Mutational analysis of a nanobody designed against a DUF1330 protein

The target was a DUF1330 domain-containing protein from Pseudomonadota.

Target sequence: MSTNSCQALVQLFLPVYGNDGKAFPRAMFDAVRDELTEEFGGATAFAHSPAVGAWEDDDGDVCRDDVILYEVMADTLDREWWQGYRKTLEARFEQEEILLRATAVERL

Starting nanobody sequence: QVQLQESGGGLVQAGGSLRLSCVASGRTDIILIYVWFRQAPGKERKFVAAITSRRPAYAESVKGRFTISRDNAKNTVHLQMNSLKPEDTAVYYCHSLTRRNGKNYWGKGTQVTVSS

Modelled complex:
Amino acid sequence: MSTNSCQALVQLFLPVYGNDGKAFPRAMFDAVRDELTEEFGGATAFAHSPAVGAWEDDDGDVCRDDVILYEVMADTLDREWWQGYRKTLEARFEQEEILLRATAVERL
Amino acid sequence: QVQLQESGGGLVQAGGSLRLSCVASGRTDIILIYVWFRQAPGKERKFVAAITSRRPAYAESVKGRFTISRDNAKNTVHLQMNSLKPEDTAVYYCHSLTRRNGKNYWGKGTQVTVSS
């Protein structure tokens, strides 16, 4: 396998806060990590929040979009599986639409 | 194909307990996760609890009162509901997602009614 192998980097964005403004329990995010690990052998979760606390005191409001980003390196992109997974997550996180995207990548 | 059948619902007084079961049949070897949802009349379906191979997760409103468990040998998932409140009144649905083709399956639901 060479540097010309193509894989997919799949990015899944989940909200930290529900529609009621309360954060979802951490265990729900841990479960997503576990599910992706079981399906793909690994997943990396990143918290994507605005810079936490240090800089908001000067300019007043910053739009606060707290999301958890999960990244999965997949040897092939199984669109049907990811669409089914998005549906269960939309139900669990009470979202009409969860952002899911894939980018072709080379493994070095 | 997977079929899910819930049981164990009923009428119970506040403070009481019920145990729900969801039995899976068909291609149960490819089930990745089980989830319990509930839906009160006129309301949206809400997440209650999920379980993968080992780890449960709970909605905050039920944490400490409800316990999800999975018996893979019997293809069954349970929801033990303790300290029930009238606001727990709903139809409870079992849901699963499969490996490989990512299919979502839903049971027909079981009614839980908690009287005050």

All structures and binding effects described here were predicted by computation, and none was measured.

The first variant, Gly102Arg in CDR3, was much less likely to bind, by the model, than the starting nanobody. Gly102 had only grazed Glu80, Trp81 and Gly84 on a target helix. An arginine might have been expected to pair with the glutamate, but the variant could not be placed reliably on the target, perhaps because the loop had no room for a long side chain. The starting design remained the incumbent, the best design so far and the parent of the next variant.

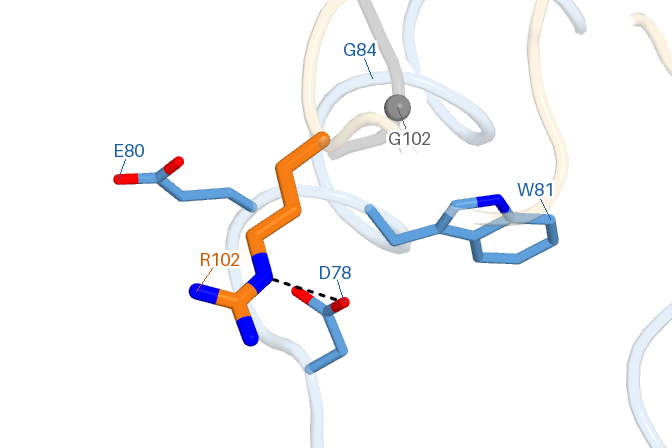
Gly102Arg near target Asp78, Glu80, Trp81 and Gly84, with the old residue in gray, the new one in orange and the target's residues in blue. Throughout, dashed lines are the polar contacts of just the one model drawn; only those that persist from model to model count as bonds in the text.

With Arg100Gly, also in CDR3, predicted binding was stronger. Arg100 had made only glancing contact with target Glu39, Asp78 and Trp81, whereas the glycine formed a backbone hydrogen bond to Glu39. Nanobody Leu32 and Thr52 gained packing against target Glu35 and Ala31, respectively, although CDR3 gave up contacts with target Trp81 and Gly84. A small shift in how the loops sat may explain the gain. This variant became the incumbent.

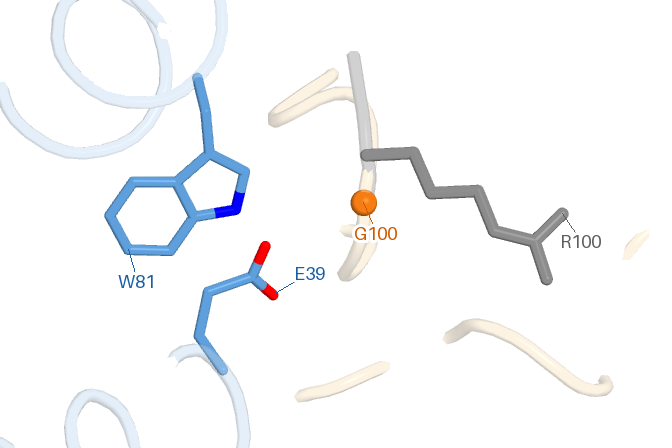
Arg100Gly with target Glu39 and Trp81.

Ile33Ser, in CDR1, made the modelled interaction weaker. The isoleucine had packed against target Glu35, and the serine kept that contact while adding a hydrogen bond to it. Further hydrogen bonds appeared in CDR3, but nanobody Leu32, Val35 and Ala57 lost their respective packing against target Glu35, Arg92 and Met28. The new polar contacts apparently did not repay the looser fit, and Ile33 was retained.

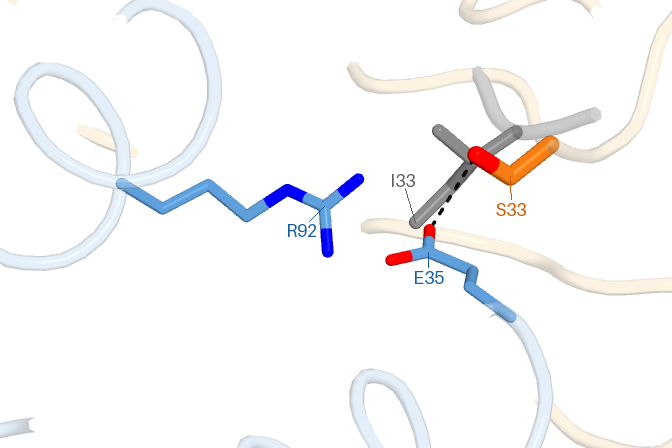
Ile33Ser with target Glu35 and Arg92.

The double mutation Tyr34Met/Leu97Phe made predicted binding much stronger. Position 34, in CDR1, had no consistent target contact with either side chain. In CDR3, Leu97 had rested against target Tyr85 and Thr88, and the phenylalanine extended this patch to Trp81 and Gly84. A glycine in a helix leaves a shallow hollow, which a flat ring can cover while meeting the aromatic residues beside it. Nanobody Ile33 also gained contact with target Arg92, while Thr52 and His95 of the nanobody lost some packing. The contacts pointed to Phe97, but this variant alone could not divide the credit. Both mutations passed into the new incumbent.

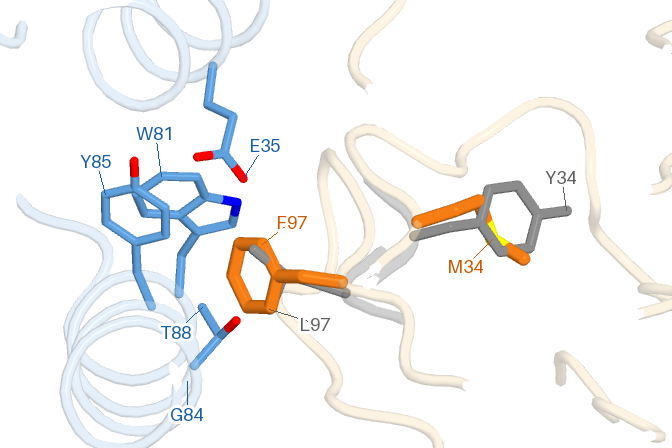
Tyr34Met/Leu97Phe with target Glu35, Trp81, Gly84, Tyr85 and Thr88.

Phe97Arg/Gly102Leu was predicted to be severely damaging and was discarded. No dependable model of the complex emerged, so only the former contacts offered clues. One mutation put a charge in place of the ring lying against target Trp81 and Tyr85, and the other added bulk where glycine had skirted the same helix. Either or both could have been responsible.

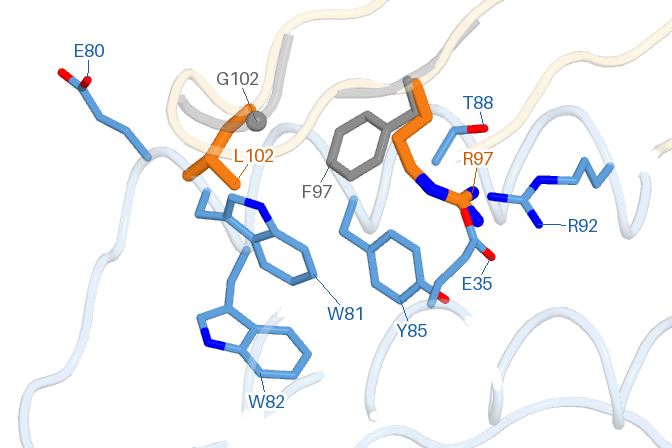
Phe97Arg/Gly102Leu laid onto the incumbent's pose, with target residues including Glu80, Trp81, Tyr85 and Thr88.

For Arg55Lys/Thr98Leu, the modelled interaction became much weaker. Arg55 in CDR2 had packed against target Asp30 and Asp34 and formed a salt bridge with the latter. Lysine kept the charge but not these contacts, and lay near the target's similarly charged Arg33. Nanobody Thr52 also lost its hold on target Ala31 and Asp34. In CDR3, Thr98 had brushed target Trp81, while the leucine found no steady partner, and new contacts from neighboring Arg99 did not compensate. Disruption of CDR2 was a plausible cause, though the mutations were not separated. Neither was kept.

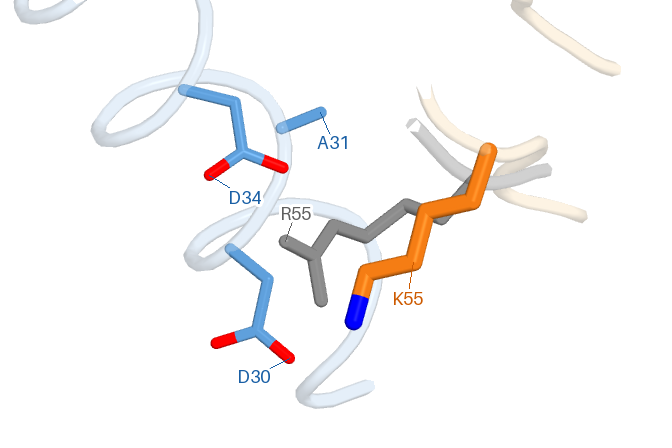
Arg55Lys with target Asp30, Ala31 and Asp34.

The reversion Phe97Leu gave much weaker predicted binding than the incumbent. Leucine still touched target Tyr85 and Thr88 but no longer covered Trp81 and Gly84. Hydrogen bonds from nanobody Phe47 to target Glu94 and from nanobody Asn104 to target Thr88 also disappeared, although Ser53 in CDR2 gained one to target Glu38. Because Met34 was still present, this comparison isolated the value of the phenylalanine, which stayed.

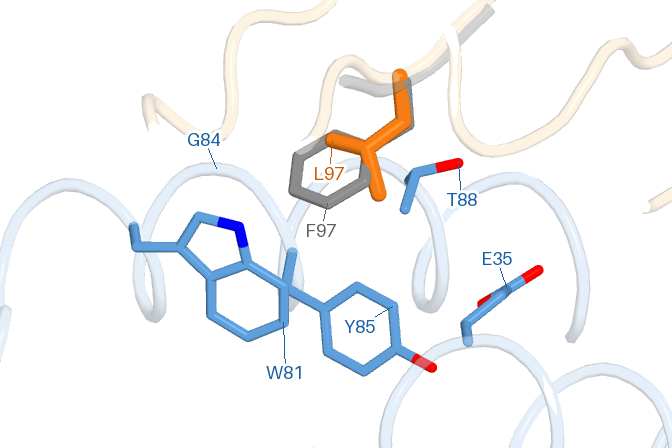
Phe97Leu with target Glu35, Trp81, Gly84, Tyr85 and Thr88.

Gly102Arg, now made in the incumbent carrying Met34, Phe97 and Gly100, was again predicted to be highly damaging. The glycine had still lain lightly against target Glu80, Trp81 and Gly84, and the arginine variant again had no trustworthy bound arrangement. The intervening mutations had evidently not made this position more accommodating, so Gly102 remained.

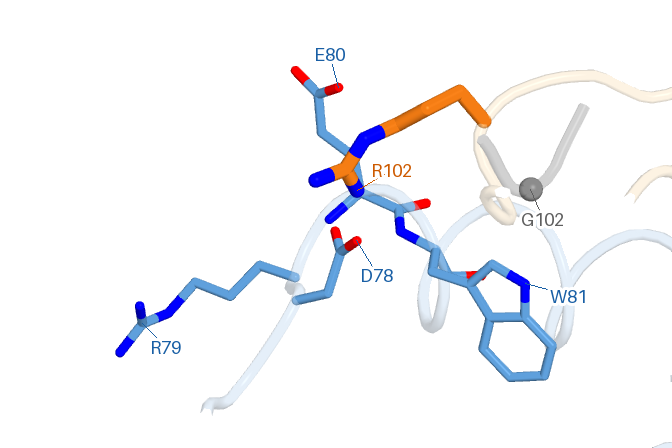
Gly102Arg superimposed on the incumbent's pose, with target Asp78, Arg79, Glu80 and Trp81.

Ile33Met left the nanobody far less likely to bind, by the model, and was dropped. Isoleucine had spanned target Glu35 and Arg92. Methionine kept the Glu35 contact but reached target Tyr85 and Thr88 instead of Arg92. Meanwhile, nanobody Thr52 traded its contacts with target Ala31 and Asp34, including a hydrogen bond, for packing against Glu35. The longer side chain thus found more neighbors, but seemingly at the expense of the fit of CDR2.

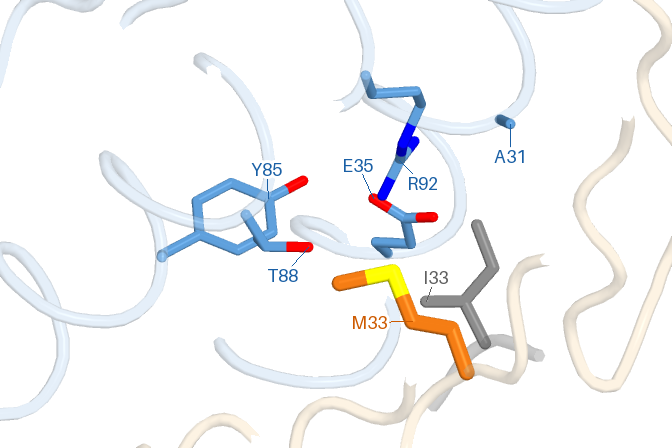
Ile33Met with target Ala31, Glu35, Tyr85, Thr88 and Arg92.

Predicted binding was weaker with Arg54Tyr in CDR2. The arginine had lain against target Asp34, whereas the tyrosine made no lasting contact. Nanobody Thr52 also stopped packing against Asp34, and Asn104 in CDR3 lost its hydrogen bond to the backbone of target Thr88. A flexible, positive side chain probably suited this acidic surface better than a neutral ring, and Arg54 was kept.

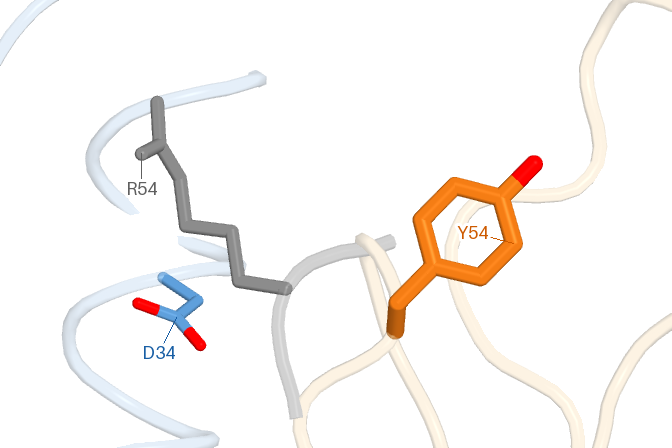
Arg54Tyr with target Asp34.

His95Thr, at the base of CDR3, weakened the modelled interaction greatly. The histidine had formed a hydrogen bond to target Thr88, and without it the model could not settle on a complex. Threonine can also form hydrogen bonds, but it may have been too short to span the gap. The incumbent was unchanged.

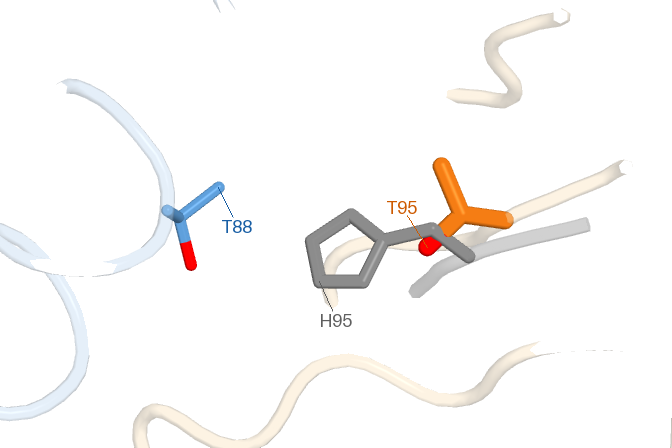
His95Thr with target Thr88.

Ile33Lys was predicted to be very damaging and was not carried forward. Lysine could in principle have paired with target Glu35, but the isoleucine it replaced had also packed against the positively charged target Arg92. With no reliable complex to inspect, repulsion or the cost of burying a charge could only be inferred. Together with the serine and methionine variants, the result suggested a preference for a compact, branched, nonpolar side chain here.

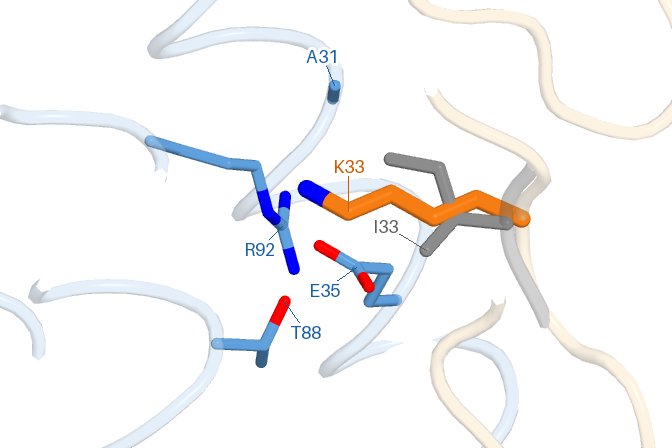
Ile33Lys laid onto the incumbent's pose, with target Ala31, Glu35, Thr88 and Arg92.

Gly102Leu on its own made binding much less likely, by the model. As with arginine, replacing the glycine beside target Glu80, Trp81 and Gly84 left the nanobody without a convincing placement. Since charged and nonpolar side chains had fared alike, the likelier explanation was limited space or a loop conformation that glycine adopts more easily than other residues. The glycine was retained.

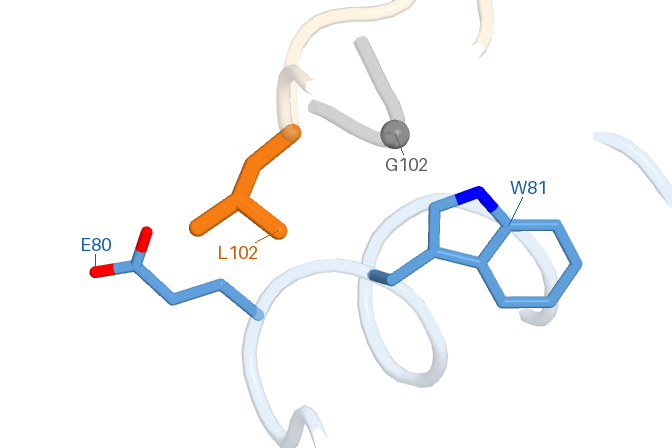
Gly102Leu superimposed on the incumbent's pose, with target Glu80 and Trp81.

With Thr98Arg/Asn104Asp, both in CDR3, predicted binding was far weaker, and the bound structure became uncertain. Thr98 had scarcely met target Trp81, but Asn104 had formed hydrogen bonds to the backbone of target Gly84 and Thr88. An asparagine side chain can donate hydrogen bonds to backbone carbonyls, which a charged aspartate cannot. That offered one explanation, although the bulky arginine could also have disturbed the loop. The pair was set aside.

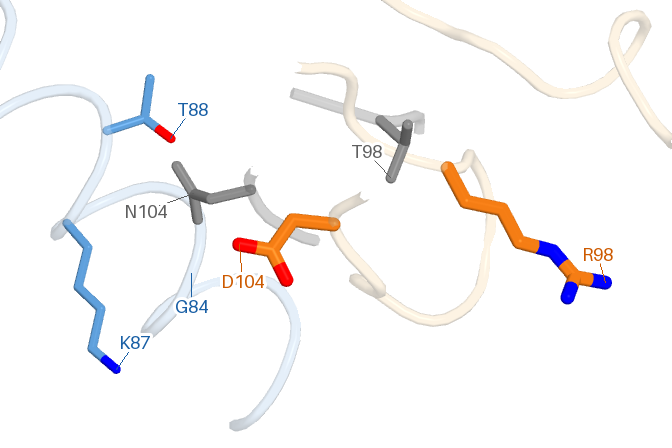
Thr98Arg/Asn104Asp with target Gly84, Lys87 and Thr88.

Phe97Ile sharply weakened the modelled interaction. Where the ring had covered target Trp81, Gly84, Tyr85 and Thr88, isoleucine gave no well-defined complex. Both leucine and isoleucine had now fallen well short, which suggested that the patch called for the breadth and flatness of a ring as well as hydrophobicity. Phe97 stayed in place.

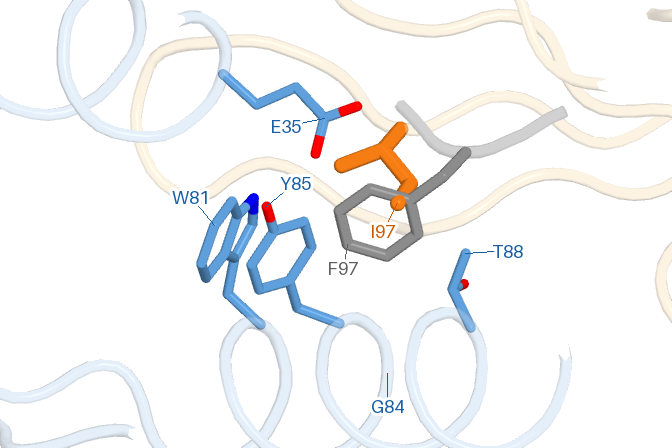
Phe97Ile with target Glu35, Trp81, Gly84, Tyr85 and Thr88.

The reversion Gly100Arg was predicted to be tolerated, performing about as well as the incumbent without displacing it. Arginine preserved the backbone hydrogen bond to target Glu39, and nanobody Arg54 gained a salt bridge to target Asp34. The backbone bond therefore did not require glycine. Its earlier advantage seemed to depend on the surrounding sequence, and had faded once Met34 and Phe97 were present.

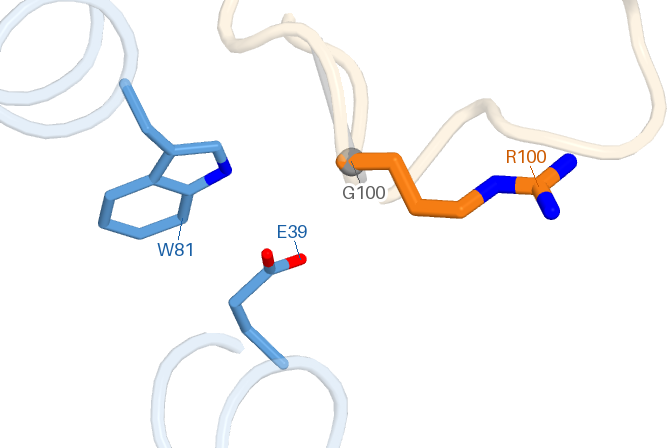
Gly100Arg with target Glu39 and Trp81.

Leu32Tyr, in CDR1, gave much weaker predicted binding and was rejected. Tyrosine preserved the leucine's packing against target Glu35 and Glu38 and added a hydrogen bond to the Glu35 backbone. However, nanobody Thr52 lost its packing against target Ala31 and Asp34 and its hydrogen bond to Asp34. As with Ile33Met, a local gain in CDR1 appeared to unseat CDR2.

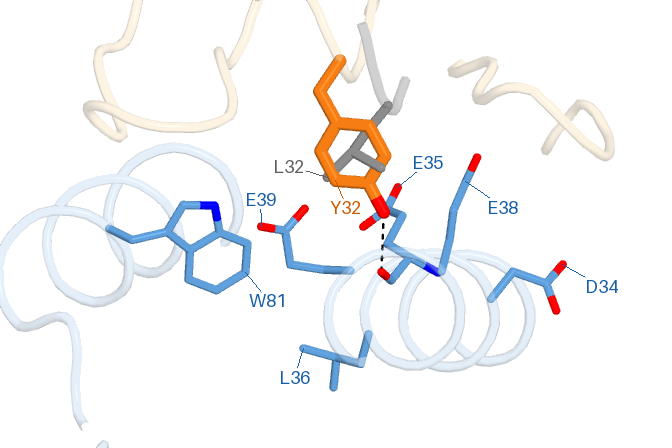
Leu32Tyr with target residues including Asp34, Glu35, Glu38 and Glu39.

The best design overall was Tyr34Met/Leu97Phe/Arg100Gly, with a confidently modelled interface and much stronger predicted binding than the starting nanobody.

Final sequence: QVQLQESGGGLVQAGGSLRLSCVASGRTDIILIMVWFRQAPGKERKFVAAITSRRPAYAESVKGRFTISRDNAKNTVHLQMNSLKPEDTAVYYCHSFTRGNGKNYWGKGTQVTVSS

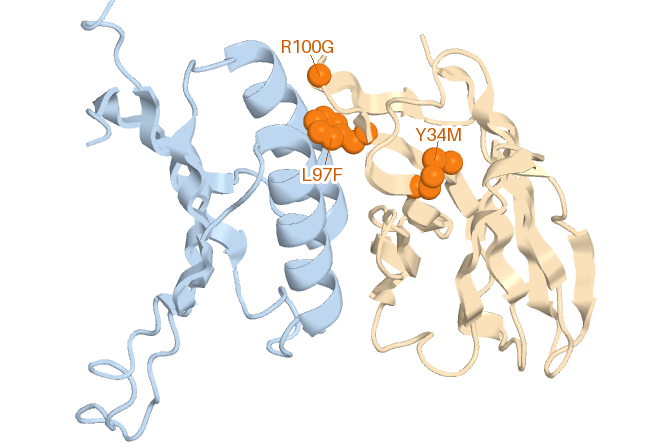
The final complex, with the target in pale blue, the nanobody in pale orange and the side chains that differ from the start as orange spheres.

The predictions favored a binder that engaged two helical stretches of the target together. On one, they favored an aromatic ring at nanobody position 97, covering target Trp81, Gly84, Tyr85 and Thr88, with hydrogen bonds from His95 and Asn104 of CDR3 alongside. Nanobody Val35, Phe37, Phe47 and Trp106 packed around target Ala91 and Arg92, and framework Lys46 paired with target Glu94, although these positions were never varied.

On the acidic stretch from target Asp30 to Glu39, the predictions favored branched, nonpolar residues at nanobody positions 32 and 33, arginines at 54 and probably 55, and an undisturbed Thr52. In CDR3, Arg99 supplied a salt bridge to target Glu38, while position 100 bonded through its backbone and finally accepted either glycine or arginine. The model disfavored bulk at nanobody position 102, aliphatic replacements at 97, a shorter side chain at 95, and polar or charged residues at 33. It also disfavored longer or bulkier residues at 32 and 33 that won a local contact while loosening the neighboring loop.